Q: The target is a 4Fe-4S ferredoxin-type domain-containing protein from the Terrabacteria group, possibly a single domain of it: MGPVVSRRSLLAGAAGAAMLLGLGGGARYAWAVSEHELLRPPGGQDAERLTSLCIHCDRCRQACPMGAIESCSIEDGLLNVRTPKVNFRQSAVQRTLGTNEYHEATTGYCNFCDPDGTGCATKKCIAACPTGALAAFDETCESIGKAVIDPVFCINYPQMGQSPTGCRLCIDACSYEAIVMNDLQRPEVIADMCNGCGKCEMVCPSGTYRAHIGESALAEQAAAGVTDYQASLAYLRTYGVIPRGINVLASEA

The starting nanobody, numbered sequentially along its chain, is: QVQLVESGGGLVQAGGSLRLSCAASESISDALLVGWFRQAPGPEREFVATILVSFNIAYYRNSVKGRFTISRDNAKNTVYLQMNNMKPEDTAVYYCAARYLPSLSSYEPLFYWGQGTQVTVSS

Modelled complex:
Amino acid sequence: MGPVVSRRSLLAGAAGAAMLLGLGGGARYAWAVSEHELLRPPGGQDAERLTSLCIHCDRCRQACPMGAIESCSIEDGLLNVRTPKVNFRQSAVQRTLGTNEYHEATTGYCNFCDPDGTGCATKKCIAACPTGALAAFDETCESIGKAVIDPVFCINYPQMGQSPTGCRLCIDACSYEAIVMNDLQRPEVIADMCNGCGKCEMVCPSGTYRAHIGESALAEQAAAGVTDYQASLAYLRTYGVIPRGINVLASEA
Amino acid sequence: QVQLVESGGGLVQAGGSLRLSCAASESISDALLVGWFRQAPGPEREFVATILVSFNIAYYRNSVKGRFTISRDNAKNTVYLQMNNMKPEDTAVYYCAARYLPSLSSYEPLFYWGQGTQVTVSS
């Protein structure tokens, strides 16, 4: 009786563990559907191609003349480690500039390697890739992501009935005229005109001020009912960064 | 708790000039944004001129651009609005406002507002 009872008990325990893993997997799948995809350099938008062909050589990051490419870490997922991502908020340029100067920076976003605006230059990150993990890319009809206004963090989106402030930084920075001021004096993105260059996110002032207080202090203020900090904390926990009033988000594949 | 006190309002003829001042009880160099808003008869205040303090960038409502100039004096904790070539449609109550980073120790409003100063432009 012992081995048979032990095997039956082990099988019942394994079936129960498998069922709990299945239910936990289903819940994780539902959460993963709501997660943002990583923002990739031009040509990296096919996640299967990128992860299958990338040899983790870092040549794309080193070739980027704008300093917009970083290597993924463990926090970006185990399958993504050392694959390229784009970061308009944590680029080397932004880390060396104070809040007073980054709106004047000429690098730290993706210009699709077209400094003259002619639209014909080879993307240096794609050209540096030895395996074709970064595919051919046409910024006139493709995008690396879309800019999205966050009405909680944009200083033109008043809370509790207050007026807009007149801020136009993202509008003035956009070379593609993809951001307009609407009838309520609030910025809006015309998604079809946005290719995800990230200059708007780079220049946005809103998130910089919140980064000074850190997650612990942010959580304390959120618990006290401060609406801006409640939304900032939720964004930080979802995306791992302090939000700006405008953010470039990856398109869903 | 930030207090803002406006001064310099009054009556002016069309084409004239007026200068508003706003004294702040806290350092304006630590603010995110300072500026001037106005309310004519109606439910909403509209921005007139604002400064993103850390960026030292001023924004103007289109109808006042070229006529109004916002400035500040950090040493005096004062924000100014120079209003030139004034028009009857500029008649409103003008409010000084400031947005600061919230204190970690208390609830704070999104904006601090002055009490307002009446500006009237006669034809």

A: The structures and binding effects discussed here are computed predictions, presumably sensible estimates, and none is a measurement.

Q: What do the binder replacements Thr50Ser in CDR2, with Arg99Lys and Ser103Glu in CDR3, do?

A: The design ranks worse, so the starting sequence remains the baseline. They remove a methyl group, exchange one positive side chain for another and add a negative charge. Neither design is placed reliably on the target, so contacts cannot explain the loss.

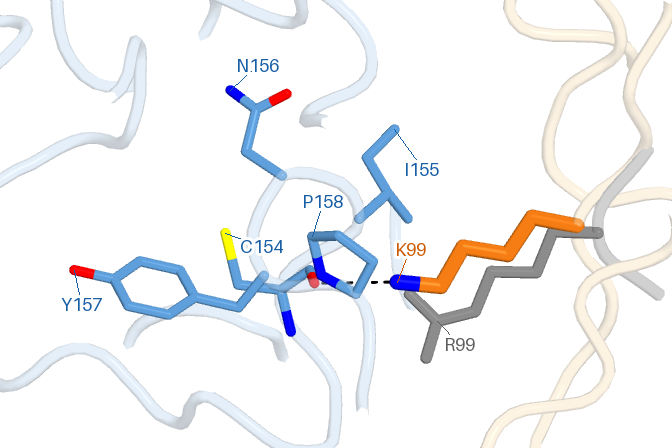
Arg99Lys near target Ile155, Asn156 and Tyr157, with the old binder overlaid on the new pose; in the close-ups, old side chains are gray, new ones orange and target residues blue. Dashes in these pictures mark polar contacts in a single prediction; the discussion ignores those that don't recur across predictions.

Q: And Pro102Ala, in CDR3?

A: It ranks about the same, and the proline stays. Alanine should loosen the loop's backbone, but the binder's position remains uncertain either way.

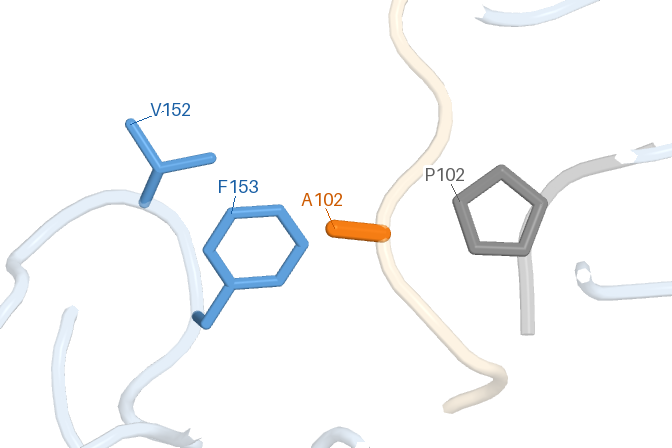
Pro102Ala near target Val152 and Phe153, with the old binder overlaid on the new pose.

Q: What about Thr50Gln with Phe55Trp, both in CDR2?

A: The predicted effect is negative, and neither is kept. Both side chains grow, but without a dependable pose before or after, crowding is only a guess.

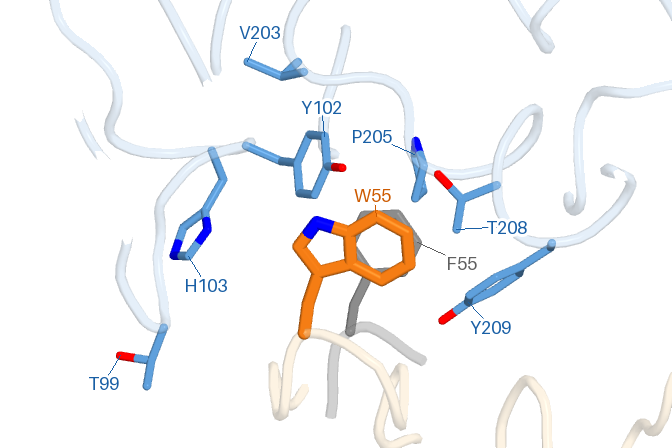
Phe55Trp beside target Tyr102, His103, Val203 and Pro205.

Q: How does Ser54Leu in CDR2 fare with Leu104His in CDR3?

A: Worse than the baseline, which stands. One site becomes more hydrophobic and the other more polar, and there is still no trustworthy interface to explain the result.

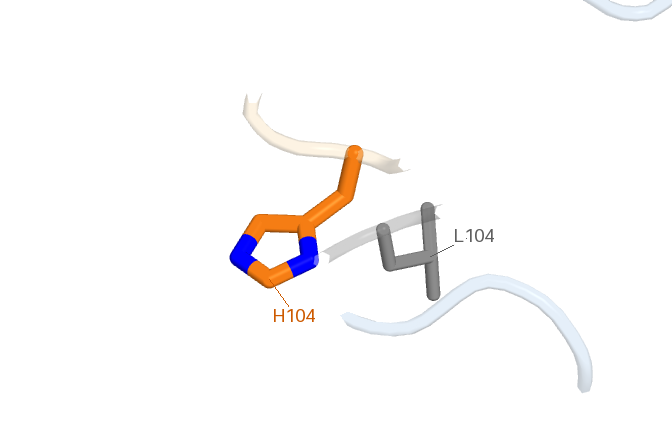
Leu104His, with the old binder overlaid on the new pose and no target residue near enough to draw.

Q: What happens with Leu33Ile in CDR1 and Ser103Ile in CDR3?

A: This pair ranks better and becomes the baseline. The binder now takes a defined position, with its Ile33 against the target's Ile155 and Thr165, whose nonpolar groups suit a hydrophobic partner. Binder Ile103 has no consistent contact, though it could influence the loop's shape. The trial cannot separate their contributions.

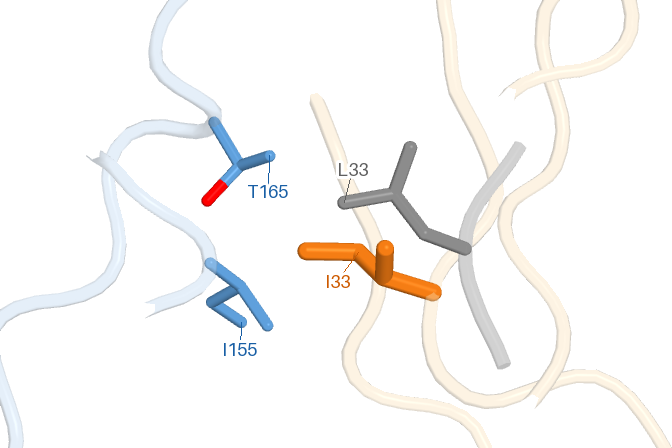
Leu33Ile beside target Ile155 and Thr165.

Q: And Ile57Val, in CDR2?

A: It ranks worse, so isoleucine is retained. Binder Ile57 only grazes the target's Leu169, yet with valine, one carbon smaller, the pose becomes uncertain. That extra reach may matter, although so light a contact hardly explains it.

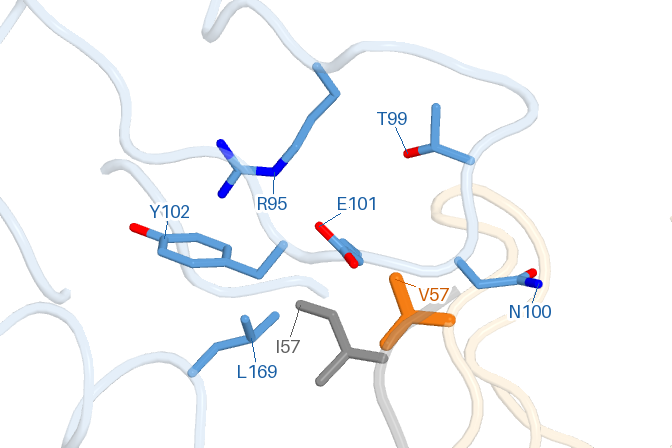
Ile57Val near target Asn100, Tyr102 and Leu169.

Q: What does Ser54Arg do in the same loop?

A: Its predicted effect is positive, and it joins the baseline. The serine merely brushes the target's Arg95 and Tyr209, whereas the long arginine lies against target Tyr102, plausibly a good partner because aromatic rings suit its flat, charged tip.

The binder also shifts. The backbone of its framework Phe47 gains a hydrogen bond to target Ser163, and its Pro102 and Leu104 meet target Leu233 and Arg237, respectively, while its Leu101 leaves target Tyr209. The benefit may owe as much to this repositioning as to the arginine's own contact.

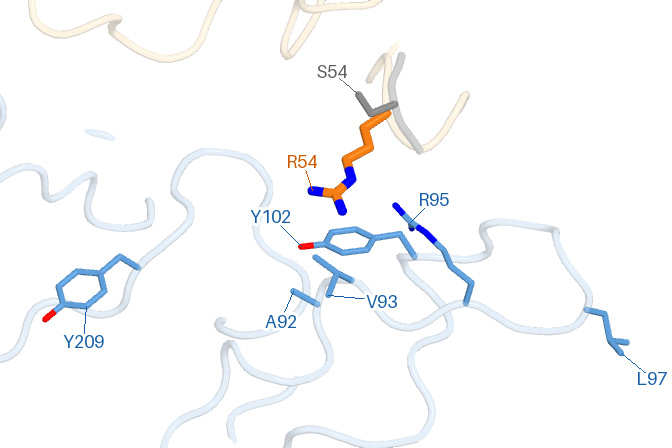
Ser54Arg among target Arg95, Leu97, Tyr102 and Tyr209.

Q: What about Leu52Phe in CDR2 with Pro102Phe in CDR3?

A: The design ranks far worse, and both are discarded. In the baseline, binder Leu52 rests on target Leu169 and binder Pro102 on target Leu233. With the phenylalanines, no reliable pose remains. Either ring might be too bulky, or the loop may miss proline's rigidity.

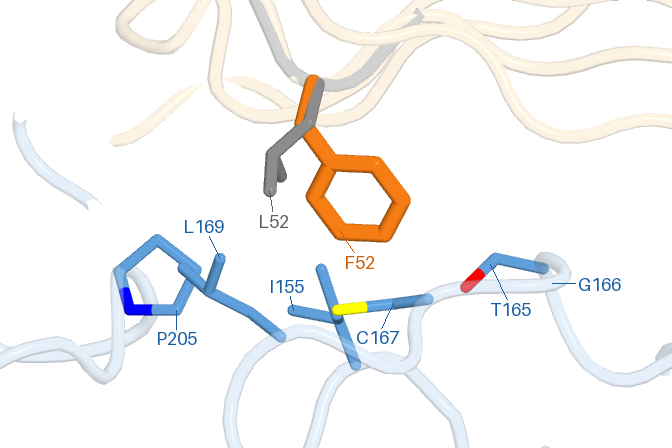
Leu52Phe near target Ile155, Cys167, Leu169 and Pro205, with the variant overlaid on the earlier pose.

Q: And Leu52Gly alone?

A: The predicted effect is strongly negative, so leucine stays. Glycine removes the side chain that meets target Leu169 and makes the backbone more flexible, and the binder loses its defined placement. This isolates position 52 and suggests that it needs hydrophobic bulk.

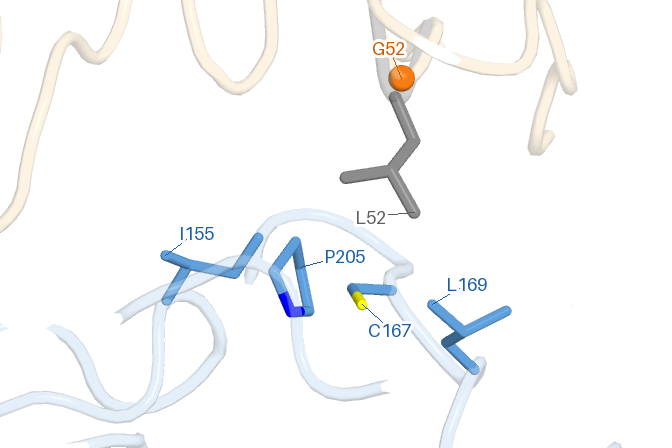
Leu52Gly near target Ile155, Cys167, Leu169 and Pro205, with the variant overlaid on the earlier pose.

Q: How do Leu52Tyr and Pro102Tyr do together?

A: They rank far worse and are dropped. Compact nonpolar contacts with target Leu169 and Leu233 give way to an uncertain pose. As with the phenylalanines, large rings seem to fit poorly at one or both positions.

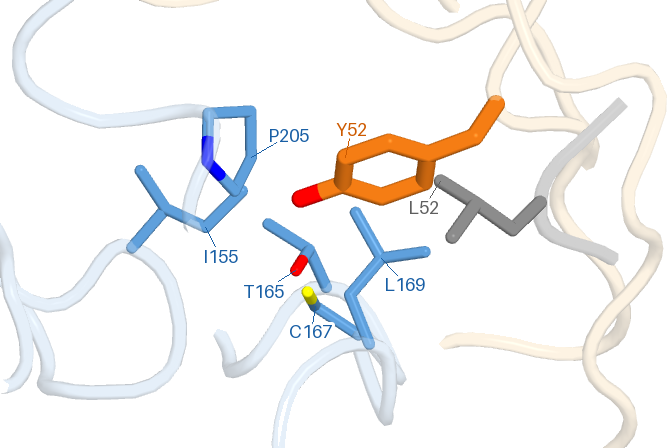
Leu52Tyr near target Ile155, Cys167, Leu169 and Pro205.

Q: What comes of Leu52Ile with Phe111Glu in CDR3?

A: The design ranks better, and both enter the baseline. Binder Ile52 keeps the contact with target Leu169 and adds Cys167 and Pro205, suggesting that its branched shape suits this nonpolar patch. Binder Phe111 lies against target Gln162 and Thr165, while its glutamate successor only skims Pro158 and Gly161.

The pose moves too. Binder Asp30, Leu32 and Arg54 gain contacts with target Ser216, Ile155 and Gly98, respectively, while binder Pro102, Leu104 and Leu110 part from target Leu233, Arg237 and Tyr229. Neither replacement can take the credit alone.

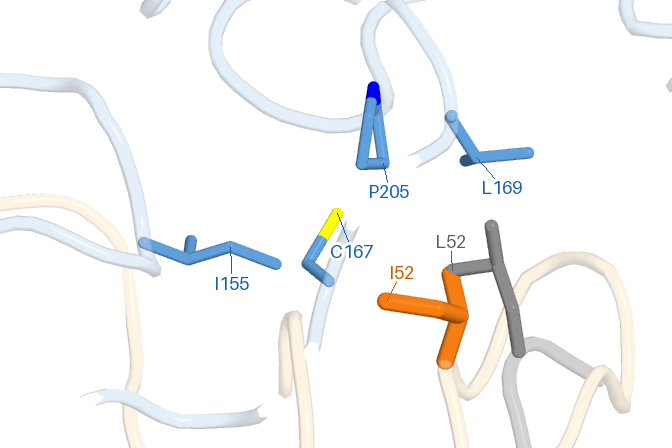
Leu52Ile among target Ile155, Cys167, Leu169 and Pro205.

Q: What about Ile33Leu in CDR1, Phe55Tyr in CDR2 and Tyr107Leu in CDR3?

A: Their predicted effect is positive, and all are carried forward. Binder Tyr55 keeps phenylalanine's contacts with target Tyr102, Leu169 and Pro205, gives up His103, and forms a hydrogen bond to the backbone of Val203. The added hydroxyl makes that bond a plausible contributor, though it is not isolated.

Binder position 33, now leucine again, still meets target Ile155 and Thr165, and binder Leu107 covers the hydrophobic target residues Val152 and Phe153, as tyrosine does. The gain comes despite binder Asp30 leaving target Ser216, and binder Arg54 leaving target Gly98 and Tyr102.

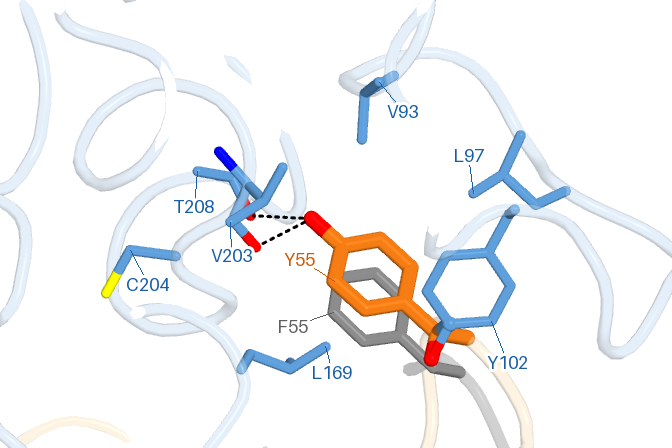
Phe55Tyr among target Tyr102, Leu169, Val203 and Cys204.

Q: And Ile103Gly with Ser105Gly, both in CDR3?

A: That ranks worse, leaving the baseline unchanged. Binder Ile103 grazes target Gln221, and binder Ser105 sits against target Asp228. The glycines instead make faint contacts around target His212. Binder Leu107 trades target Val152 for Gln221, while binder Leu32 and Leu101 gain target Pro205 and Gly207, respectively. A floppier loop may outweigh those gains.

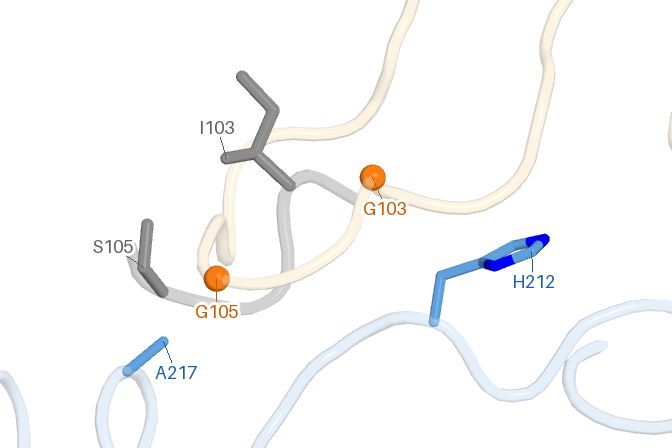
Ile103Gly and Ser105Gly near target His212 and Ala217, with the old binder overlaid on the new pose.

Q: What does Arg54His do in CDR2?

A: The predicted effect is roughly neutral, and arginine stays. It touches target Thr208 and Tyr209, whereas histidine keeps only Tyr209, and binder Arg99 picks up target Thr165. A full positive charge therefore seems unnecessary here.

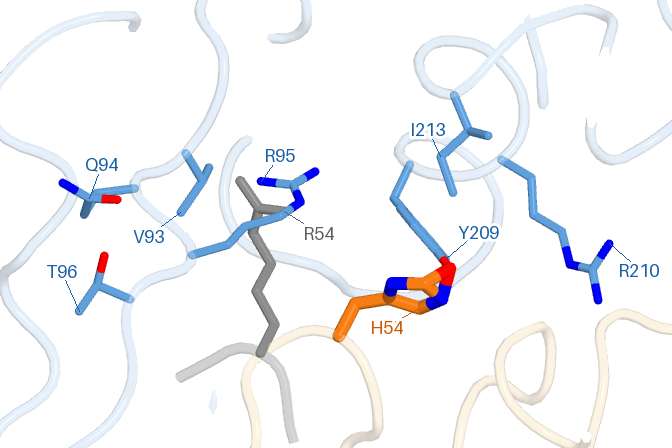
Arg54His near target Arg95, Tyr209 and Ile213.

Q: Which design is best overall?

A: It carries Leu52Ile, Ser54Arg, Phe55Tyr, Ser103Ile, Tyr107Leu and Phe111Glu, ranks far better than the start, and has a confidently predicted interface: QVQLVESGGGLVQAGGSLRLSCAASESISDALLVGWFRQAPGPEREFVATIIVRYNIAYYRNSVKGRFTISRDNAKNTVYLQMNNMKPEDTAVYYCAARYLPILSSLEPLEYWGQGTQVTVSS

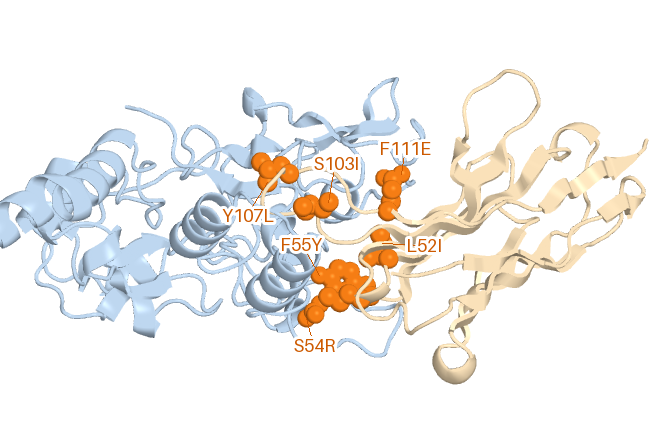
The final complex, with the target pale blue, the binder pale orange and side chains that differ from the start as orange spheres.

Q: What does this target want from a binder?

A: The predictions favor largely hydrophobic contact, with CDR2 central. They favor a branched aliphatic residue at binder position 52 for target Cys167, Leu169 and Pro205, and tyrosine at 55, whose ring meets that patch while it hydrogen-bonds to the target's Val203 backbone. Binder Ile57 meets target Tyr102, and arginine or histidine serves at 54 beside target Tyr209.

Binder Thr50 hydrogen-bonds to the backbone of target Thr165, and binder Phe37, Phe47 and Tyr59 line the target stretch from Ser163 to Arg168. Binder Leu32 and Leu33 cover target Ile155. In CDR3, nonpolar Leu101, Pro102, Leu104 and Leu107 collectively cover target Val152, Phe153, Ile213 and Ile242.

The predictions disfavor glycine at binder position 52, shortening 57 to valine, paired aromatic rings at 52 and 102, and paired glycines at 103 and 105.